# Designing a nanobody against a bacterial DUF1330 protein

The target is a bacterial DUF1330 domain-containing protein: MAAYLVAFVTAHGLDWFSAYQANVPPIVRKHGGRYLAVPKSIPNAVEILEGMASAPGAIVLFSFPSMPAIKAFLADPNYAPYRNARIAATESTFFAFENDDGASQFLGQ

The starting binder is a nanobody, numbered sequentially rather than by an antibody scheme: QLQLVESGGGLVQAGGSMRLSCAASRNIADMVAGWHRQAPGKQRELVAKIVDDSTIYADSVKGRFTISRDNTKNTVYLQMNSLKVEDTAVYYCAAHDFYSVADYWGQGTQVTVSS

Folding the sequences together gives this model.
């Protein structure tokens, strides 16, 4: 069973990003997480293909072993300074979900 | 559990000032705290939030409103200056706890700005 974290991030400035990029990936790995997709470039990394909603500046996808692992990452005291700097400098929304084991019968898995 | 109780709302004339307080039932220093508002017929919107010593404001209130907190009193404040009729809304205190991954909301306090 895997859980997925989807991060929508729109930065108002980039002063926080260098330290975040250097220090956060090891913390993600500590909790069993992996980066699945990161934006190739910024800004304008996200295209709207349908609908009228505005796009975030970037979308980042992660997998983790479980929902508790995602929550433990987000609450990790070692992450807190970088998390708080991100929150202060960005409009961010994080979503998480687990695989639905029942859905595999619909996907031919 | 965390309880949030707002106070300080009421009727004020346009151009006036008002201070809202949010008393938390326990320490919230390591949480994101903030104020949201909901005007009649509108969706709830962020007004201001505070994380560590950083403050973030909606564009519509920048320069007029100030969020602050006193962690020794477990209290979050919203100082509202130069009030406009458009600021009329129910104001809600909110906090996000990363440990329990929970959002907490107060019951709200009415602010009415008359012309």
């Amino acid at each position: 069973m895997a859980a997925y974290l989807v991060a929508f991030v729109t930065a108002h400035g980039l002063d926080w990003f260098s330290a975040y990029q250097a220090n956060v990936p090891p913390i993600v790995r500590k909790h069993g997480g992996r980066y699945l997709a990161v934006p190739k470039s910024i800004p304008n990394a996200v295209e709207i293909l349908e609908g009228m909603a505005s796009a975030p500046g970037a979308i980042v996808l992660f997998s983790f072993p479980s929902m508790p692992a995602i929550k433990a990452f987000l609450a990790d005291p070692n992450y807190a300074p970088y998390r708080n700097a991100r929150i202060a400098a960005t409009e961010s929304t994080f979503f998480a979900f687990e695989n639905d084991d029942g859905a595999s019968q619909f996907l031919g898995q | 559990q965390l309880q949030l109780v707002e106070s300080g709302g009421g009727l004020v004339q346009a151009g006036g000032s008002m201070r809202l307080s949010c008393a938390a039932s326990r320490n919230i220093a390591d949480m994101v705290a903030g104020w949201h508002r909901q005007a009649p017929g509108k969706q709830r919107e962020l007004v201001a939030k505070i994380v560590d010593d950083s403050t973030i404001y909606a564009d519509s209130v920048k320069g007029r409103f100030t969020i602050s907190r006193d962690n020794t009193k477990n209290t979050v404040y919203l100082q509202m200056n130069s009030l406009k009729v458009e600021d009329t809304a129910v104001y809600y205190c909110a906090a996000h706890d990363f440990y329990s991954v929970a959002d907490y909301w107060g019951q709200g306090t009415q602010v009415t700005v008359s012309s």

All structures and binding effects described here are computed predictions that no experiment has tested.

## The CDR loops around the target's N84

In the binder, D30 in CDR1 grazes target R83, D52 in CDR2 rests against target N84 and hydrogen-bonds to it, and V101 in CDR3 touches target K71. What happens with the swaps D30E, D52N and V101D?

The variant ranks far worse than the starting design, which remains the incumbent, the best design so far. No reliable binding position is predicted, so the fault cannot be traced to any one swap.

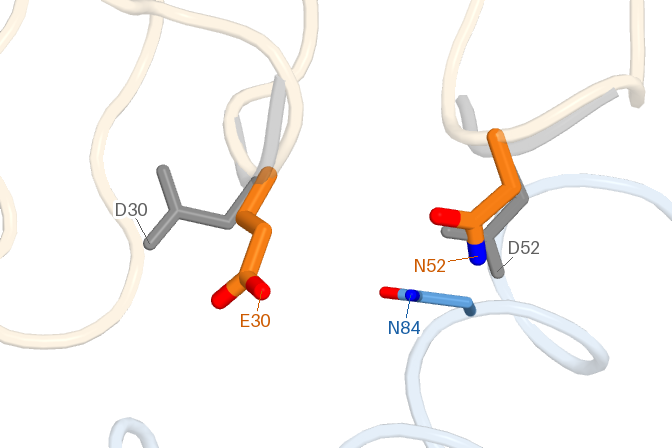
D52N and D30E are overlaid on the earlier pose near target N84, with old side chains gray, new ones orange and target residues blue. Each close-up shows one of several predicted models, with close polar atoms joined by dashes; the description keeps to bonds found in a majority of the models.

Binder V51 nestles among target N84, I87 and A88, while binder Y99 touches target A75. How do V51L and Y99F fare alongside D52L, at the N84 contact?

They rank far worse, and the model finds no convincing complex. Leucine cannot make aspartate's side-chain hydrogen bond, which may matter, though the other swaps could also contribute.

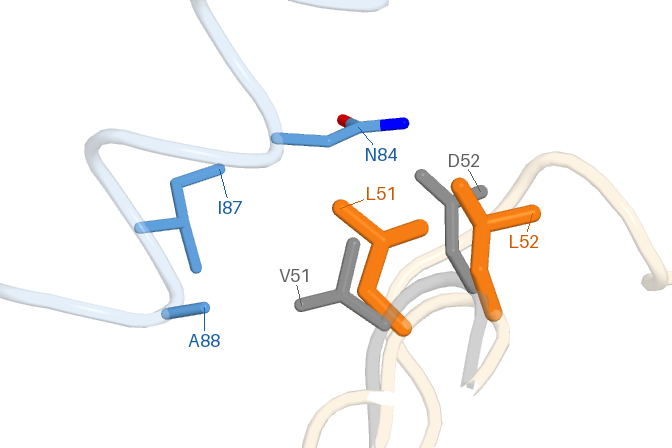
V51L and D52L are superimposed on the earlier pose beside target N84, I87 and A88.

What about D52E alone, which keeps the negative charge facing target N84?

Even this ranks far worse, leaving the binder's placement uncertain. Glutamate is only one carbon longer than aspartate, so the position probably depends on precise reach, which charge alone cannot supply.

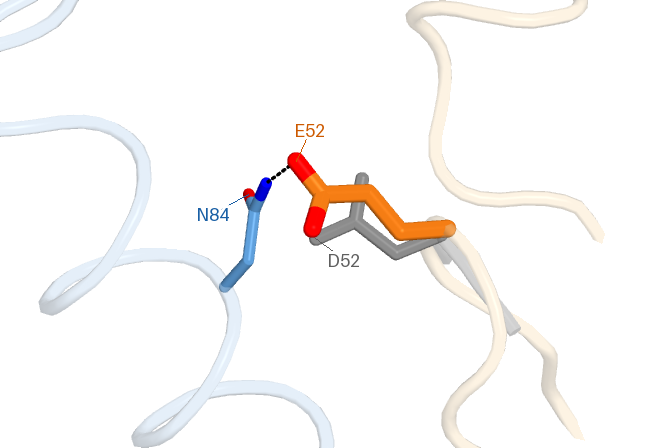
D52E is shown beside target N84.

Binder V32 brushes target I87, and F98 in CDR3 lies against target A75, R83 and I87. What follows from V32P and F98V, with D52Y opposite target N84?

The result ranks far worse and has no dependable docking arrangement. Proline may distort CDR1, valine offers less surface than phenylalanine, and tyrosine is much bulkier than aspartate, but these effects cannot be separated.

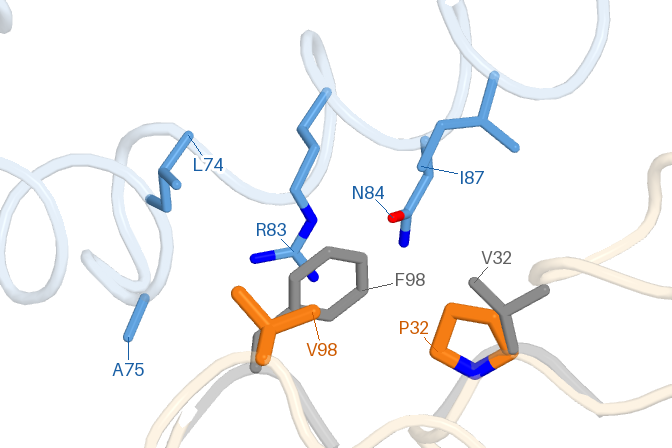
F98V and V32P are laid onto the earlier pose near target L74, A75, R83, N84 and I87.

## CDR2 beside the target's A88

Further along CDR2, S54 only skims target A88, and I56 sits against it. How does the binder respond to S54L and I56R?

It ranks far better, and this variant becomes the incumbent. L54 covers target A85 and A88, while R56 keeps the A88 contact and reaches target H12. Binder K49, though unchanged, now leans on target I87 and hydrogen-bonds to the backbone of target I87 and T90. Leucine plausibly suits the small, nonpolar alanines, and arginine adds reach, but the credit belongs to the pair.

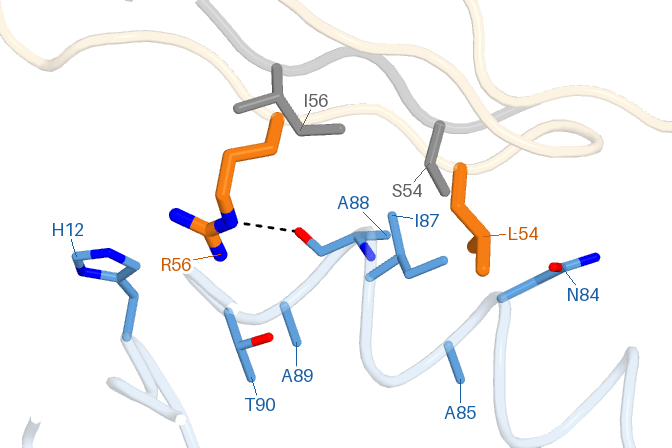
I56R and S54L appear with target residues including H12, A85, I87, A88 and T90.

## CDR3 and CDR2 along the target's helices

In the new incumbent, binder F98 contacts target R83 and I87. What does F98L do?

This single swap ranks far worse. L98 touches the same residues, and binder R56 gains a salt bridge to target E91, but binder V101 loses target K71. Phenylalanine's broad, flat ring probably fills this site and positions CDR3 in a way that leucine cannot.

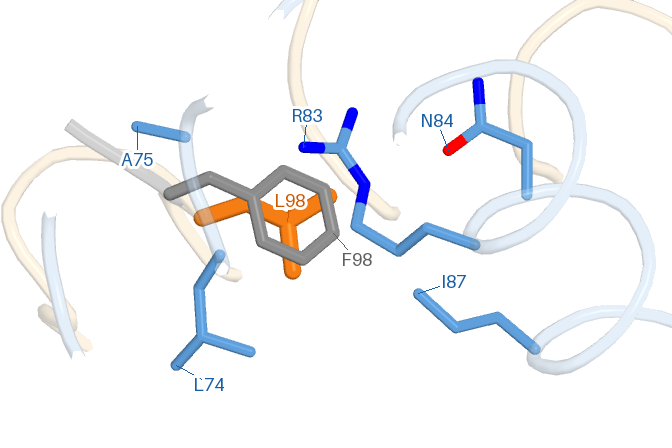
F98L is shown among target L74, A75, R83, N84 and I87.

Suppose F98R puts a charge against target R83 and I87, while Y99V shrinks the binder residue touching target A75. Where does that variant stand?

It ranks far worse, with no trustworthy bound structure. An arginine next to the target's positive R83 may be repelled, although the loss of either aromatic ring could also be responsible.

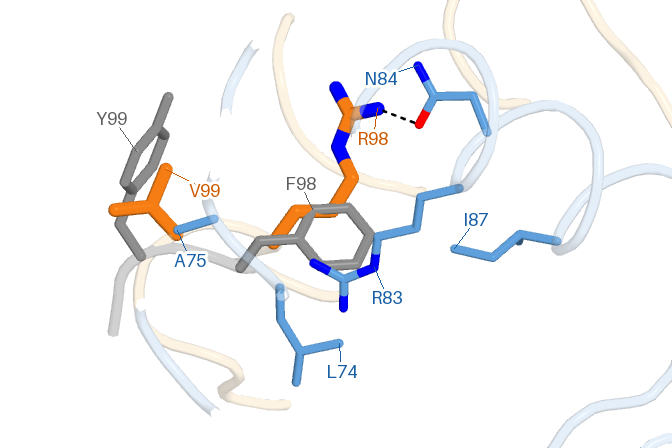
F98R and Y99V appear near target residues including A75, R83 and I87.

Binder R56 lies along target H12 and A88. What if R56Y is paired with F98I, at the contact with target R83 and I87?

The pair ranks far worse. Y56 touches and hydrogen-bonds to H12 but leaves A88, and I98 retains R83 and I87. Packing shifts elsewhere, including a loss between binder V101 and target K71. The resemblance to F98L suggests that position 98 is involved, without clearing R56Y.

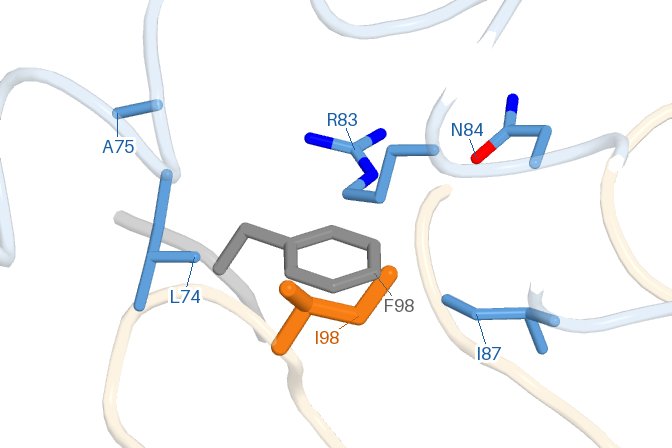
F98I is drawn with target L74, A75, R83, N84 and I87.

How does R56E, reversing the charge beside target H12 and A88, work with Y99G, removing the side chain on target A75?

This variant also ranks far worse. Both new residues make only glancing contact with those partners, so lost packing is a likely cause. Glycine may also loosen CDR3.

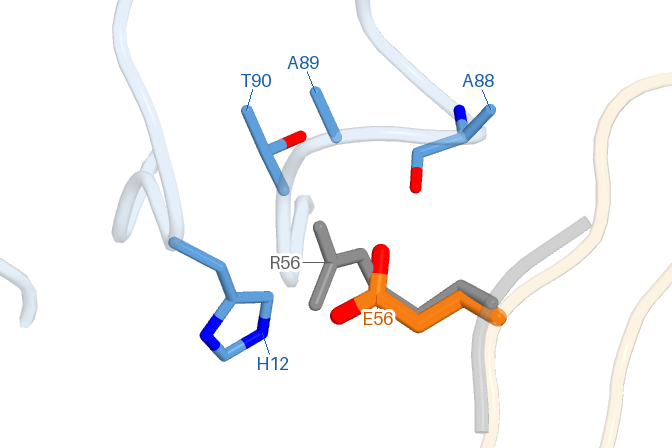
R56E is shown with target H12, A88, A89 and T90.

Binder K49 bonds to the target backbone at I87 and T90, and binder V101 meets target K71. What comes of K49S with V101W?

The combination ranks worse. W101 spans target K71 and L74, and binder R56 forms a salt bridge with target E91, but S49 makes no lasting contact and binder V51 loses target I87. Serine seems too short to reach the backbone, a loss that may outweigh anything tryptophan adds.

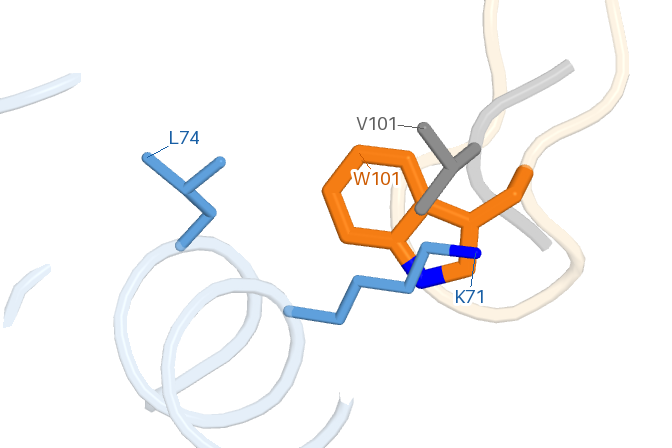
V101W appears beside target K71 and L74.

Binder L54 covers target A85 and A88, while binder F98 still meets target R83 and I87. What is the effect of L54I and F98V?

The design ranks far worse and cannot be placed on the target with confidence. Both new side chains branch close to the backbone and may fit poorly. The earlier F98L result makes the missing ring a particular suspect.

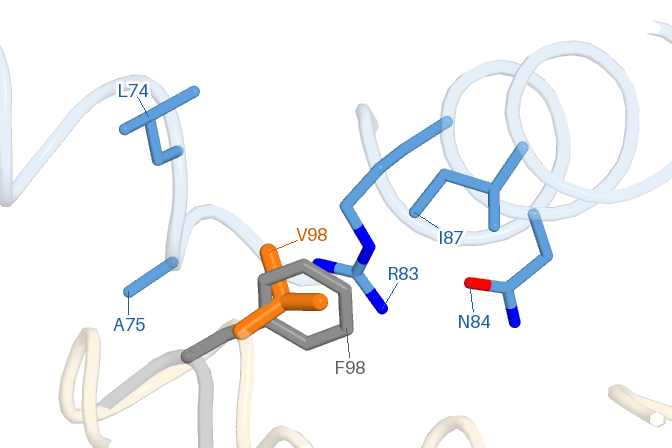
F98V is shown facing target L74, A75, R83, N84 and I87.

What happens when V101F alone enlarges the binder residue touching target K71?

The variant ranks better and takes over as the incumbent. F101 keeps K71 and extends to target L74, probably burying more nonpolar surface against the leucine and the lysine's carbon chain. Tryptophan reached the same residues, which hints that K49S was the liability in that earlier variant.

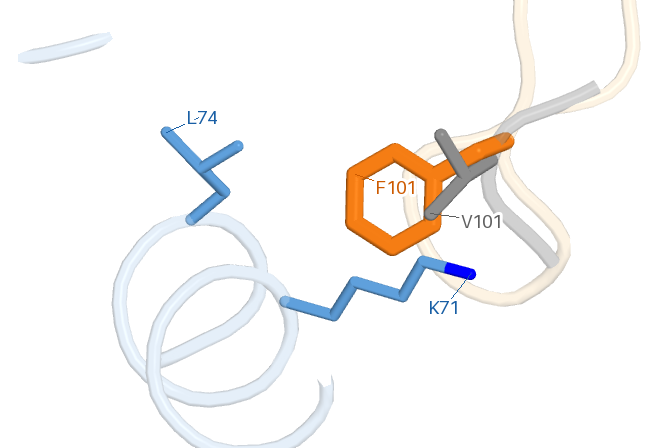
V101F is drawn next to target K71 and L74.

## Loop positions outside the contact surface

Binder A33 in CDR1 has no persistent contact with the target, and neither do S100 and D103 in CDR3. How do A33L, S100E and D103N affect the design?

Together they rank better, and all three are carried forward. None of the new residues steadily touches the target, and binder K49 stops packing against target I87 while keeping its backbone bonds. The contacts do not explain the gain.

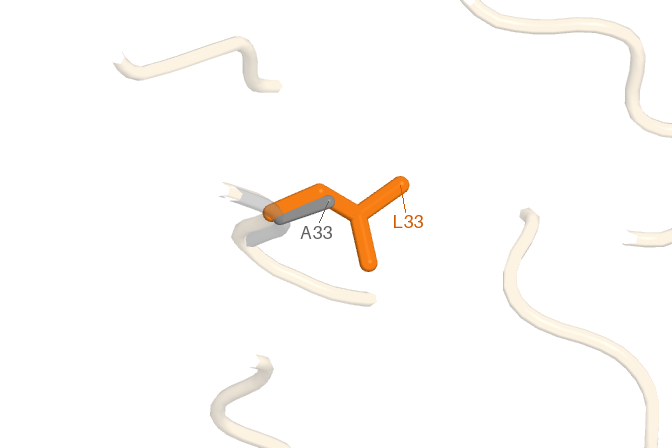
A33L is shown with no target residue close enough to draw.

## CDR2 and CDR3 around the target's I87

In this incumbent, binder V51 touches target N84, I87 and A88, binder D52 bonds to N84, and binder F98 meets target A75, R83 and I87. What if all three grow, through V51M, D52Q and F98W?

The variant ranks worse. M51 keeps its partners, but Q52 hardly reaches N84 and W98 gives up A75. Binder K49 loses its backbone bonds, and binder V32 no longer rests on target I87. The added bulk may shift the binder out of register.

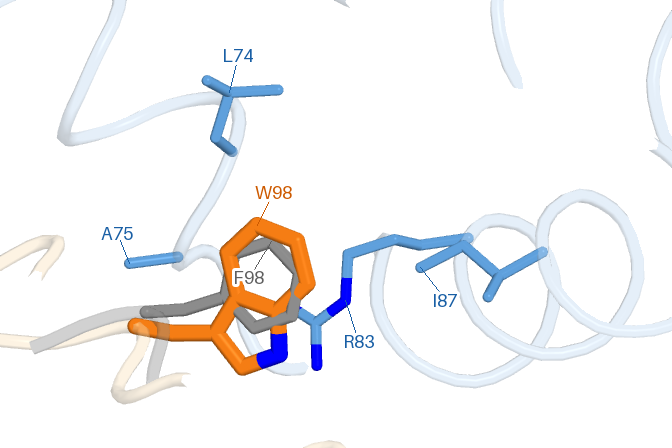
F98W appears with target L74, A75, R83 and I87.

Binder K49 holds the backbone of target I87 and T90, while binder R56 lies on target H12 and A88, now with a hydrogen bond to H12. How do K49Q and R56L fare with F98H, opposite target A75, R83 and I87?

They rank far worse. Q49 bonds only to I87, and H98 hydrogen-bonds to R83 but leaves A75 and I87. L56 spreads over target H12, A88, A89 and T90 without the H12 bond, while binder L54 loses target A85. The new contacts apparently cannot make up for those surrendered.

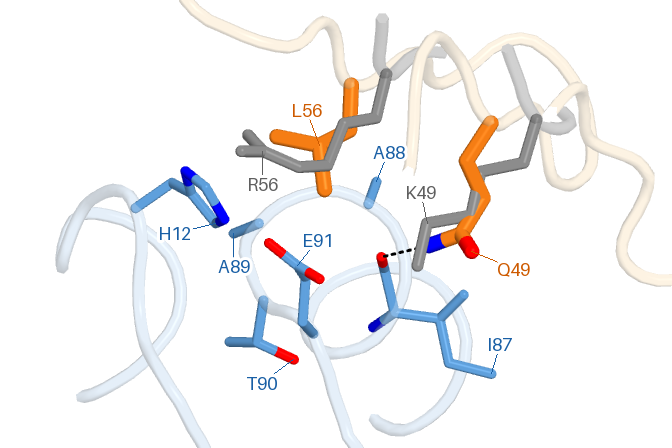
R56L and K49Q are shown near target H12 and the stretch from I87 to E91.

Binder V51 sits among target N84, I87 and A88, L54 covers target A85 and A88, and F101 spans target K71 and L74. What do V51N, L54F and F101Y bring?

This set ranks far worse and yields no credible bound arrangement. A polar asparagine may be unwelcome beside I87 and A88, or the larger side chains may crowd their sites, but no swap is tested alone.

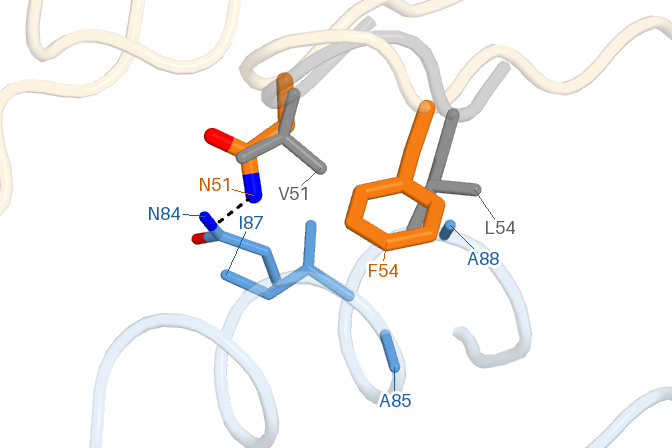
V51N and L54F appear beside target N84, A85, I87 and A88.

Binder D53 has no stable target partner, whereas binder F98 meets target A75, R83 and I87, and binder F101 meets target K71 and L74. Where do D53E, F98L and F101G leave the design?

It ranks far worse. L98 retains only R83, and neither E53 nor G101 holds a contact. Binder D52 loses target N84, although binder L54 now touches it and binder Y99 regains target A75. Losing both rings is the likely cause, in line with the single swaps at those positions.

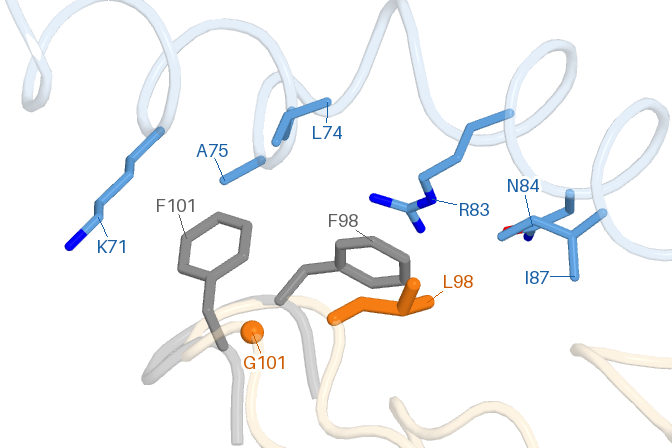
F98L and F101G are drawn with target residues including K71, L74, R83 and I87.

What about V51M, against target N84, I87 and A88, together with F98Y, which adds a hydroxyl to the ring on target A75, R83 and I87?

The pair ranks far worse. M51 keeps the same neighbors, Y98 trades I87 for target L74, and binder D52 loses its hold on N84. The hydroxyl may displace the ring, but both variants containing M51 also lose the N84 hydrogen bond, so methionine may share the blame.

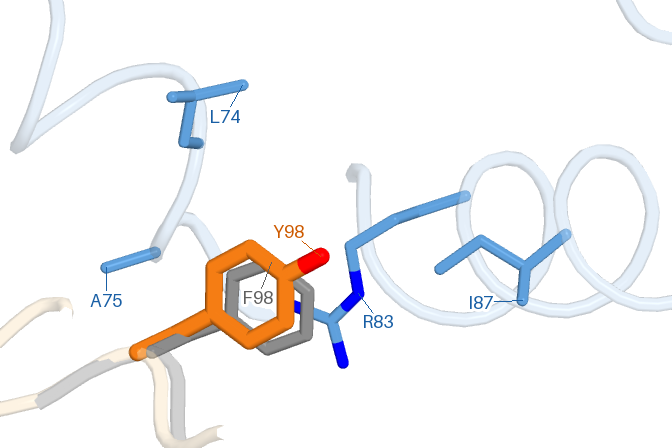
F98Y is shown among target L74, A75, R83 and I87.

## The whole interface

The best design overall carries A33L, S54L, I56R, S100E, V101F and D103N. It ranks far better than the start, and its interface is predicted with confidence.

Its sequence is: QLQLVESGGGLVQAGGSMRLSCAASRNIADMVLGWHRQAPGKQRELVAKIVDDLTRYADSVKGRFTISRDNTKNTVYLQMNSLKVEDTAVYYCAAHDFYEFANYWGQGTQVTVSS

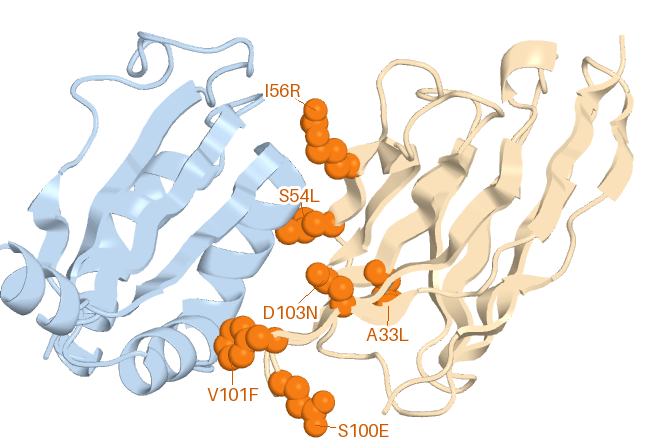
The final complex shows the target in pale blue and the binder in pale orange, with side chains that differ from the start as orange spheres.

The predictions favor a binder that covers the target's helical surface with closely fitted nonpolar side chains. In CDR3, that means phenylalanine at 98 against target A75, R83 and I87, and another at 101 against target K71 and L74, each supported by a single swap. The binder's V32 and V51 meet target I87, and its L54 covers target A85 and A88, though these positions were changed only in combinations.

The favored polar residues lie in CDR2: a short aspartate at 52 for target N84, a long lysine at 49 for the backbone of target I87 and T90, and an arginine at 56, introduced together with L54, for target H12. Away from the contacts, binder L33, E100 and N103 are favored as a group.

The predictions argue most directly against lengthening D52 to glutamate or reducing F98 to leucine, and every variant that alters either binder residue ranks worse or far worse. More tentatively, they discourage shortening K49, replacing V51 or R56, and removing the ring at 101. On this target, a new hydrogen bond or salt bridge is not expected to rescue a design that disturbs the existing fit.